# Recognition of a competence regulator by a helical minibinder

The target, a regulator of competence-specific genes from Comamonadaceae (possibly one domain of it): MTPPPASLPGLDPLARHMLARAGIHSLQELRALGSVEAYVRAQAANVHVGLPLLWSLEAVLTGQPWRQVEREHRARLLRALACTPRQACARTSKTIAARA

The starting design, an 85-residue minibinder: SLSPREARRVLRELRRILRRYEEGKISEEEARRLFARIARAMRDADEFMFLAFEAAFEVDDEALRRRLGRILYEVFQAVKAERAA

Predicted structure:
């Protein structure tokens, strides 16, 4: 019996599923993208993805508790999210939760 | 897809079940049955998963949050498998 190794240790199984739908399967890939870009891809690949996922992704990458991320880094992360080019270019959609 | 009103109602129900489990008022088996009933009532199992994640995120105890996440994910997977059959 050889269970596969966890590709995204430190993430809730629900969060891992959301990332997998966005094509993100490993910690190395998550590190290369960063929390904000990974979150944007998860939003595009899933019907409804809330900010708790963003806090969880940053928490895994920095080794901080997610409550600390939300408390101390919320403004920085939301600013980075608002400035992400993928959001601005192809869709001009106001609806964050609409697609599967 | 759920209306915002229905999503709030489902989220409240999920939170109630999570709290009862956290308080020891229901067993893991009973919690799984209640979560599954909610998931089966929803048109889209993915919507259950998203609301379940949001509800579980509010649990401060890390060990409990991980256990609840496993329970909820397994319920999601079971319902998804039922619909694919």
């Amino acid at each position: 019996m050889t269970p596969p190794p966890a590709s995204l240790p430190g993430l809730d199984p629900l969060a891992r599923h959301m990332l997998a739908r966005a094509g993100i399967h490993s910690l190395q890939e998550l590190r290369a993208l960063g929390s904000v870009e990974a979150y944007v891809r998860a939003q595009a690949a899933n019907v409804h993805v809330g900010l708790p996922l963003l806090w969880s992704l940053e928490a895994v990458l920095t080794g901080q508790p997610w409550r600390q991320v939300e408390r101390e880094h919320r403004a920085r992360l939301l600013r980075a999210l608002a400035c992400t080019p993928r959001q601005a270019c192809a869709r001009t959609s106001k609806t964050i939760a609409a697609r599967a | 897809s759920l209306s915002p009103r229905e999503a709030r109602r489902v989220l409240r129900e999920l939170r109630r079940i999570l709290r009862r489990y956290e308080e020891g008022k229901i067993s893991e088996e009973e919690a799984r049955r209640l979560f599954a009933r909610i998931a089966r009532a929803m048109r889209d199992a993915d919507e259950f998963m998203f609301l379940a994640f949001e509800a579980a995120f509010e649990v401060d105890d890390e060990a409990l949050r991980r256990r609840l996440g496993r329970i909820l994910y397994e319920v999601f997977q079971a319902v998804k498998a039922e619909r694919a059959a």

The site combines the target's helical stretch from Pro13 to Arg21, a loop bearing Val47 and His48, and further helical residues including Pro52, Leu53, Trp66 and Arg67. The binder meets it mainly through helices 3 and 4. All structures are computed, and the effect of each substitution is inferred from those predictions rather than measured. Each variant is compared with the reference, the best design up to that point.

## Helix 3 and the adjoining loop

With isoleucine in place of Phe57 on helix 3, the binder is predicted to bind much more tightly. The phenylalanine lies against target Pro52, Trp55 and Trp66. Isoleucine gives up Trp55, keeps the others and forms a backbone hydrogen bond to Trp66. The binder also shifts, bringing its Asp44 and Glu47 to target His48, so removing the bulky ring may allow a better overall fit. This variant becomes the reference.

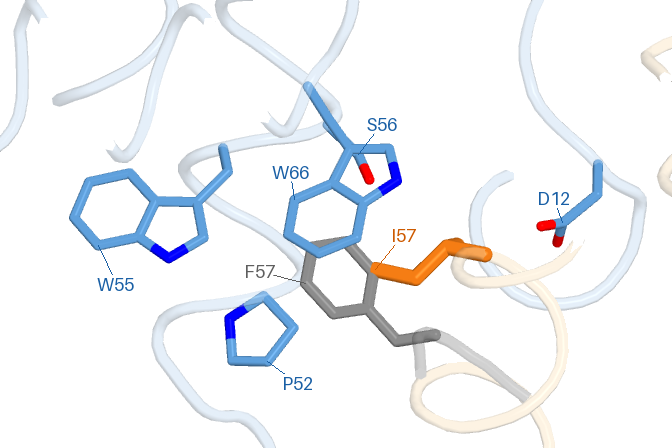
Isoleucine in place of Phe57 near target Pro52, Trp55 and Trp66, with the old side chain gray, the new one orange and target residues blue. Dashes in these pictures mark polar contacts in a single prediction; only those that persist from model to model count as bonds in the text.

Alanine in place of Phe50 is computed to be unfavorable. The ring spans target Met18, His48, Val49, Gly50 and Pro52, whereas the methyl group reaches only His48. In this setting the lost packing apparently goes uncompensated, and the reference stands.

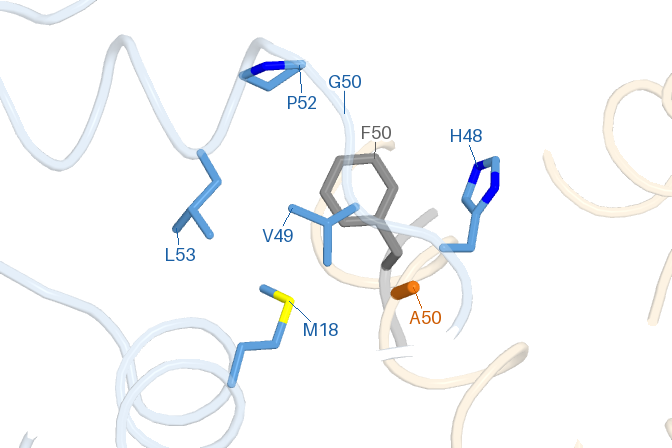
Alanine in place of Phe50, with target Met18, His48, Val49 and Pro52.

Glutamine in place of Asp60, in the loop after helix 3, is predicted to weaken binding greatly. Aspartate forms a salt bridge with target Arg67, which the neutral amide only grazes. Losing negative charge near the arginine is a plausible cause, and the substitution is dropped.

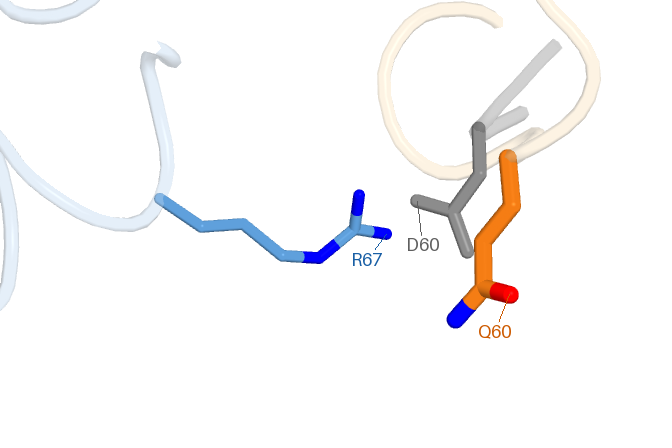
Glutamine in place of Asp60, beside target Arg67.

## The hydrophobic center

A variant with glycine in place of Ala41, valine in place of Met49 and histidine in place of Phe53 is predicted to bind more weakly. Position 41, on helix 2, has no lasting contact with the target. Valine trades target Met18 for Leu14. Histidine keeps most of the phenylalanine's partners and hydrogen-bonds to target Ser56, but a polar ring may be ill suited to lying among target Leu14, Met18 and Leu53. The shares of the loss cannot be separated, and the reference is retained.

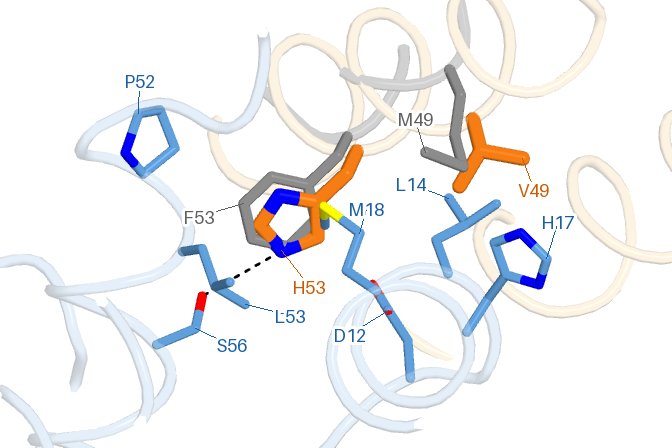
Histidine in place of Phe53 and valine in place of Met49, with target Leu14, Met18, Leu53 and Ser56.

Combining alanine in place of Phe50, glycine in place of Ile57 and aspartate in place of Glu62 is computed to be highly unfavorable. Position 50 again retains only target His48. Glycine loses the backbone hydrogen bond and scarcely meets target Pro52 and Trp66, while Asp62 on helix 4 just brushes Trp66. Thinning two packing sites at once may be too costly, and nothing is carried forward.

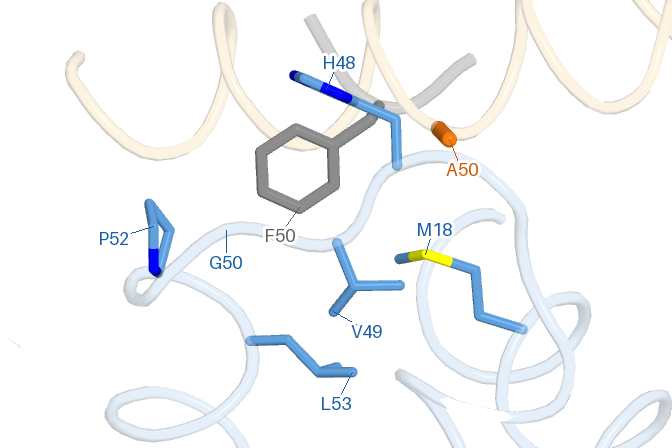
Alanine in place of Phe50, with target Met18 and the stretch from His48 to Gly50.

Binding is predicted to weaken sharply with valine in place of Met49, histidine in place of Phe53 and isoleucine in place of Leu72. Isoleucine on helix 4 gains packing against target Leu14, but valine again leaves Met18, and histidine now lacks the bond to Ser56. A buried polar ring without a partner could contribute to the loss. The reference stays.

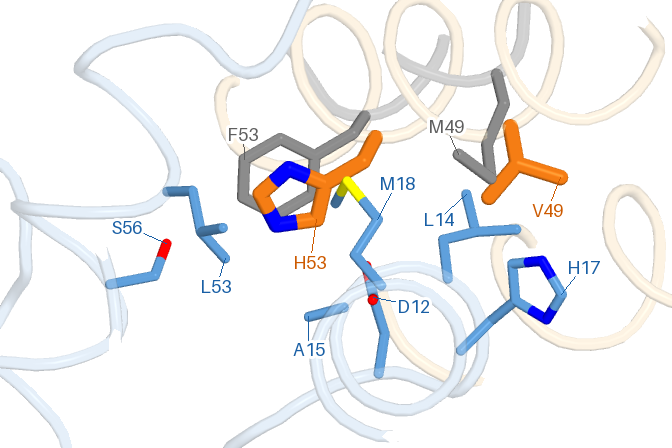
Histidine in place of Phe53 and valine in place of Met49, near target Leu14, His17, Met18 and Leu53.

Tyrosine in place of both Ala52 and Phe53, with alanine in place of Lys80, is also predicted to bind far more weakly, and is discarded. No reliable binding arrangement emerges, so the new contacts are unknown. In the reference, Ala52 sits near target Leu14 and Phe53 is surrounded by target residues, so crowding from the added ring or hydroxyl is one possibility.

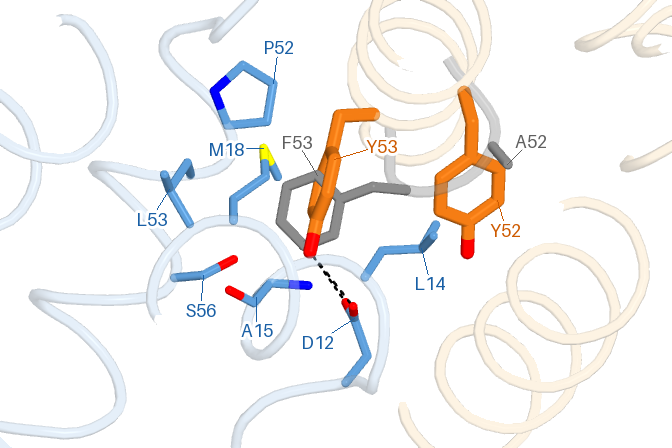
Tyrosine in place of Phe53 and Ala52, with target Leu14, Ala15, Met18 and Leu53.

## The charged edges and the His17 flank

Glutamate in place of Asp60, aspartate in place of Glu62 and alanine in place of Lys80 are together predicted to strengthen binding. None of the new residues holds a persistent contact, and the salt bridge to target Arg67 disappears, so direct contacts do not explain the gain. Removing Lys80 from helix 4 may relieve repulsion from target Arg21, while Glu60, unlike glutamine, preserves the loop's negative charge. All three enter the reference.

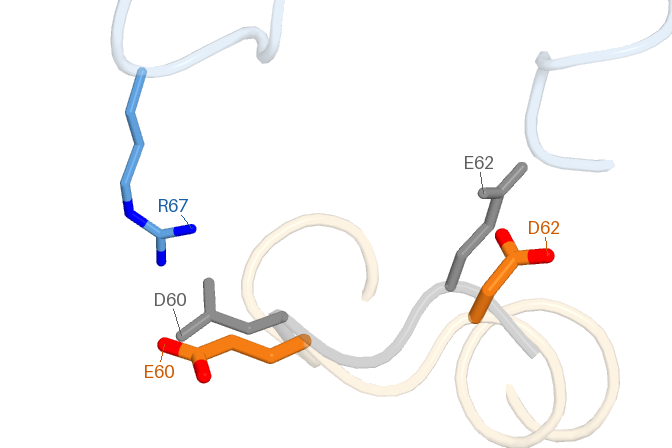
Glutamate in place of Asp60 and aspartate in place of Glu62, shown with target Arg67.

A variant carrying leucine in place of Glu47, valine in place of Ala52 and leucine in place of Tyr73 is predicted to bind much more weakly. Leu47 still meets target His48, and Val52 gains Leu14. On helix 4, however, tyrosine covers target Pro13, Leu14 and His17 and hydrogen-bonds to the histidine, whereas leucine keeps only the His17 packing. Binder Met49 and Phe50 also lose target Met18. These losses probably outweigh the gains, and the variant is set aside.

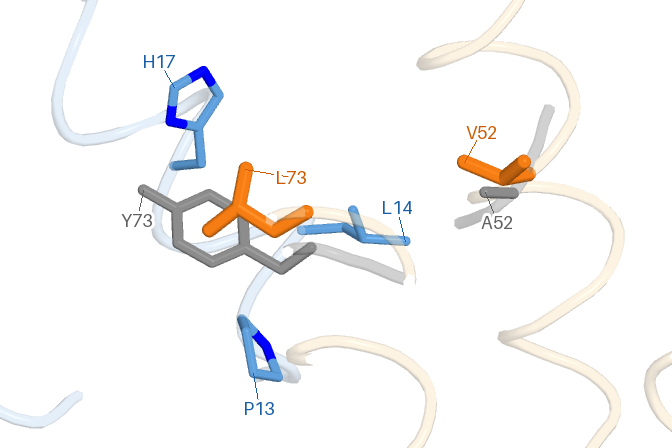
Leucine in place of Tyr73 and valine in place of Ala52, against target Pro13, Leu14 and His17.

On its own, valine in place of Met49 is computed to be unfavorable. The shorter, branched side chain keeps target His17 and exchanges Met18 for Leu14. As the binder shifts, its Asp46 gains a hydrogen bond to target His17, but its Phe50 loses target Gly50 and Pro52, and its Asp44 loses the bond to target His48. The cost may lie in this repositioning. The reference is unchanged.

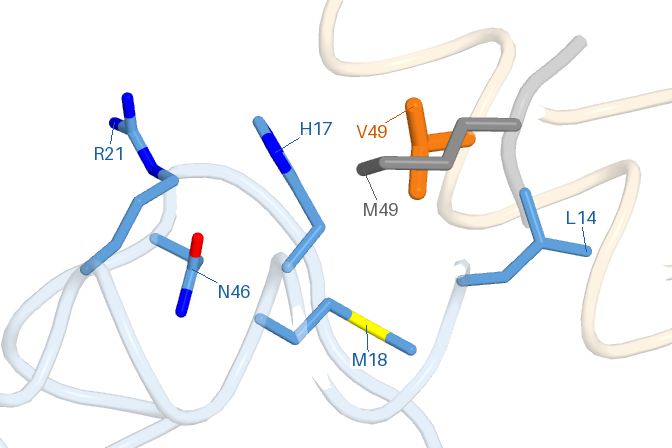
Valine in place of Met49, with target Leu14, His17 and Met18.

Serine in place of Asp46, histidine in place of Glu54 and arginine in place of Glu58 are jointly predicted to weaken binding severely, and the binder's placement becomes uncertain. In the reference, Asp46 forms a salt bridge with target Arg21, Glu54 rests on Pro52, and Glu58 lies near Arg67. Stripping these acids from helix 3 and adding a positive charge plausibly conflicts with the target's arginines. None is kept.

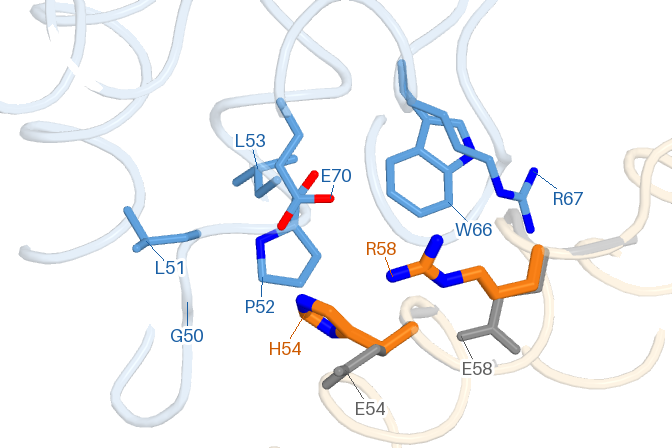
Arginine in place of Glu58 and histidine in place of Glu54, overlaid on the reference's pose near target Pro52, Trp66 and Arg67.

## Around the His48 loop and Trp66

With valine in place of Met49, alanine in place of Phe50 and alanine in place of Gly69, the binder is predicted to bind more tightly. Val49 meets target Leu14 and His17, Ala50 retains His48 and Val49 of the target, and Ala69 on helix 4 settles against target Asp12. Binder Asp46 adds a hydrogen bond to target His17 and packing on Arg21. The first two substitutions are each computed to be unfavorable alone, so the smaller side chains may fit only as a pair, or the helix-favoring Ala69 may compensate. The combination becomes the reference.

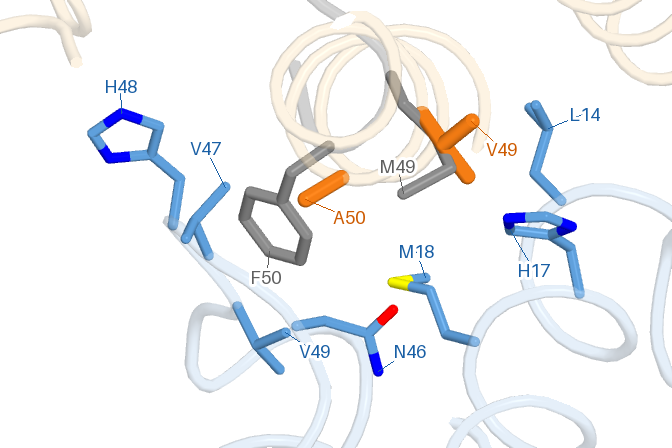
Alanine in place of Phe50 and valine in place of Met49, with target Leu14, His17, His48 and Val49.

Methionine in place of Asp46, with serine in place of both Ala50 and Ile57, leaves predicted binding about the same. Methionine replaces the polar bonds to target His17 and Arg21 with packing. Ser50 hydrogen-bonds to the backbone of target Val47, and Ser57 still meets Pro52 and Trp66. Binder Arg65 also forms a salt bridge with target Asp12. Gains and losses seem to balance, and the reference stands.

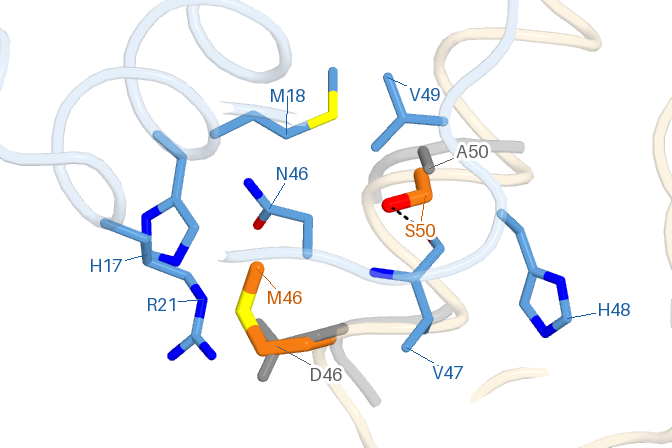
Serine in place of Ala50 and methionine in place of Asp46, near target His17, Arg21, Val47 and His48.

Phenylalanine in place of Ala50, leucine in place of Phe53 and tyrosine in place of Glu60 are computed to be strongly unfavorable together. The restored ring reaches target Met18, and tyrosine lies against Arg67, but leucine loses Asp12 and Pro52. Binder Glu47 also loses its hydrogen bond to target His48. Reduced central packing and the missing loop charge are both possible causes. The variant is dropped.

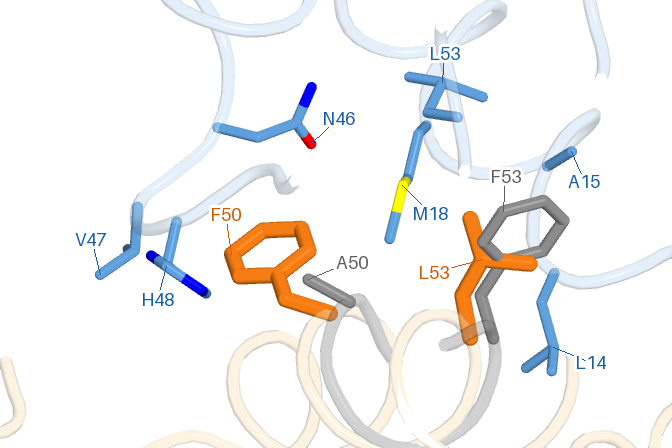
Leucine in place of Phe53 and phenylalanine in place of Ala50, among target Leu14, Met18, His48 and Leu53.

Alanine in place of Glu47 makes little predicted difference and is not adopted. Glutamate's packing on target Val47 and His48 fades, along with its hydrogen bond to the histidine. Binder Leu2 then engages His48, which may make up the deficit.

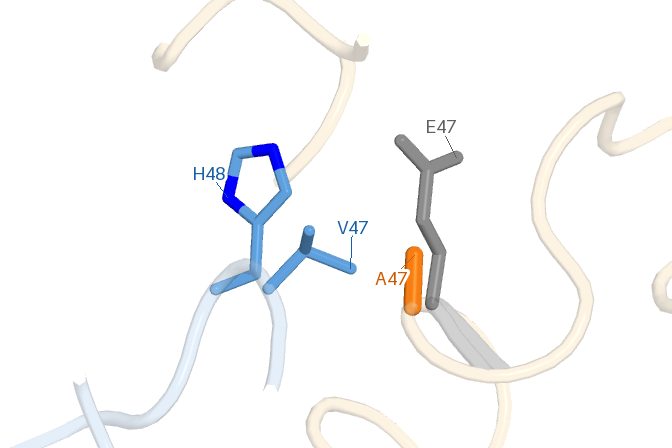
Alanine in place of Glu47, beside target Val47 and His48.

Glycine in place of Ile57 is computed to be roughly neutral, so isoleucine stays. Glycine gives up target Pro52 and the backbone bond to Trp66, but binder Phe53 and Arg65 now reach that tryptophan. This suggests that the earlier gain at position 57 owes more to removing phenylalanine than to isoleucine's own contacts.

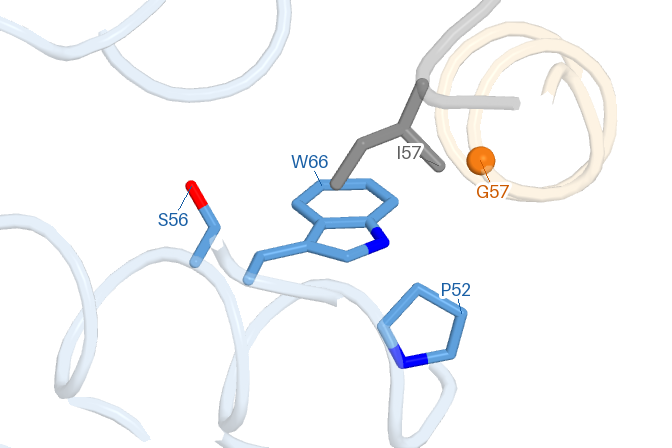
Glycine in place of Ile57, with target Pro52, Ser56 and Trp66.

Methionine in place of both Ala50 and Leu51, with asparagine in place of Arg70, is predicted to weaken binding. Met50 leaves target His48 and reaches Met18 and Asn46, while Met51 keeps His48 and Asn70 remains at the fringe of Pro13. The contacts offer no clear explanation, although a long side chain at position 50 may fit poorly beside binder Val49. The reference is retained.

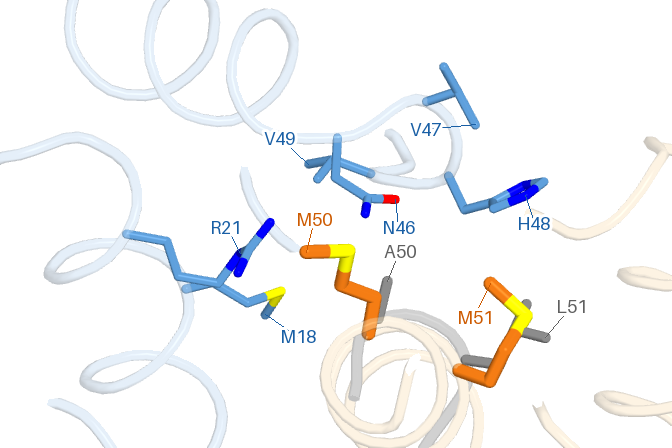
Methionine in place of Ala50 and Leu51, near target Met18, Asn46, His48 and Val49.

With phenylalanine in place of Glu58, predicted binding is essentially unchanged. The backbone hydrogen bond to target Arg67 survives, as it needs no particular side chain, and the ring adds packing on Pro52 and Trp66. This may merely offset the lost negative charge, and the substitution is not kept.

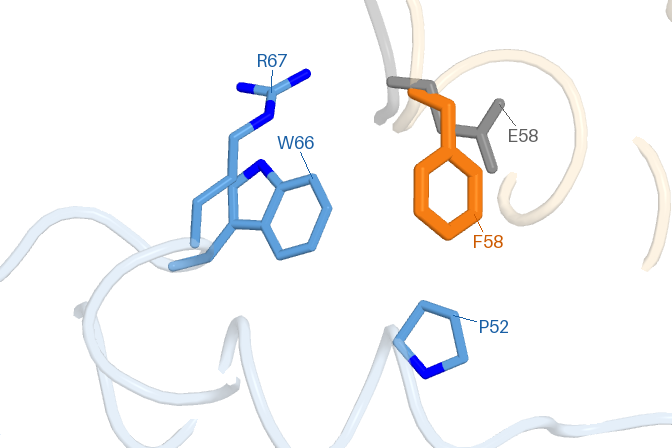
Phenylalanine in place of Glu58, with target Pro52, Trp66 and Arg67.

## The interface as a whole

The best design overall carries Val49, Ala50, Ile57, Glu60, Asp62, Ala69 and Ala80. Its interface is modelled with confidence, and it is predicted to bind much more tightly than the starting design.

Its sequence is: SLSPREARRVLRELRRILRRYEEGKISEEEARRLFARIARAMRDADEFVALAFEAAIEVEDDALRRRLARILYEVFQAVAAERAA

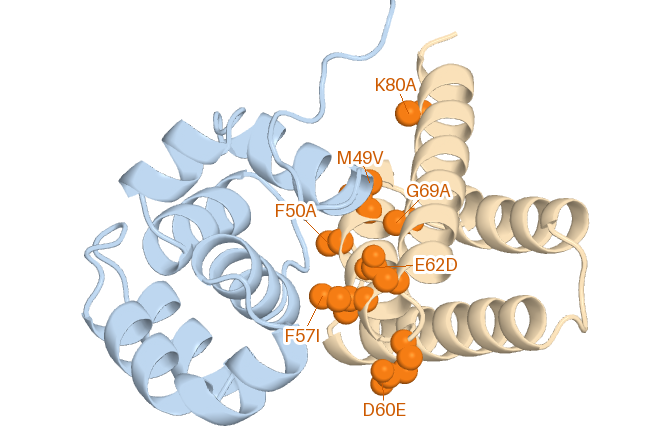
The final complex, with the target pale blue, the binder pale orange and side chains that differ from the start as orange spheres.

The predictions favor a nonpolar aromatic center, with binder Phe53 among target Leu14, Ala15, Met18, Pro52 and Leu53, supported by binder Tyr73 over target Pro13, Leu14 and His17. Every variant that replaces either ring fares worse, though always alongside other substitutions. Around this center, smaller side chains are favored: isoleucine or something smaller at binder position 57, and Val49, Ala50 and Ala69 as a set. Binder positions 47 and 58 are more tolerant.

At the edges, the predictions favor acidic or neutral residues facing the target's arginines. Binder Asp46 pairs with target Arg21, although a variant with methionine there does about as well. Position 60 does best with an acid, even without a steady salt bridge, and position 80 is alanine in the best design. The changes to avoid are phenylalanine at 57, a polar or smaller residue at 53, shrinking 49 or 50 alone, and removing several acids from helix 3 while adding positive charge.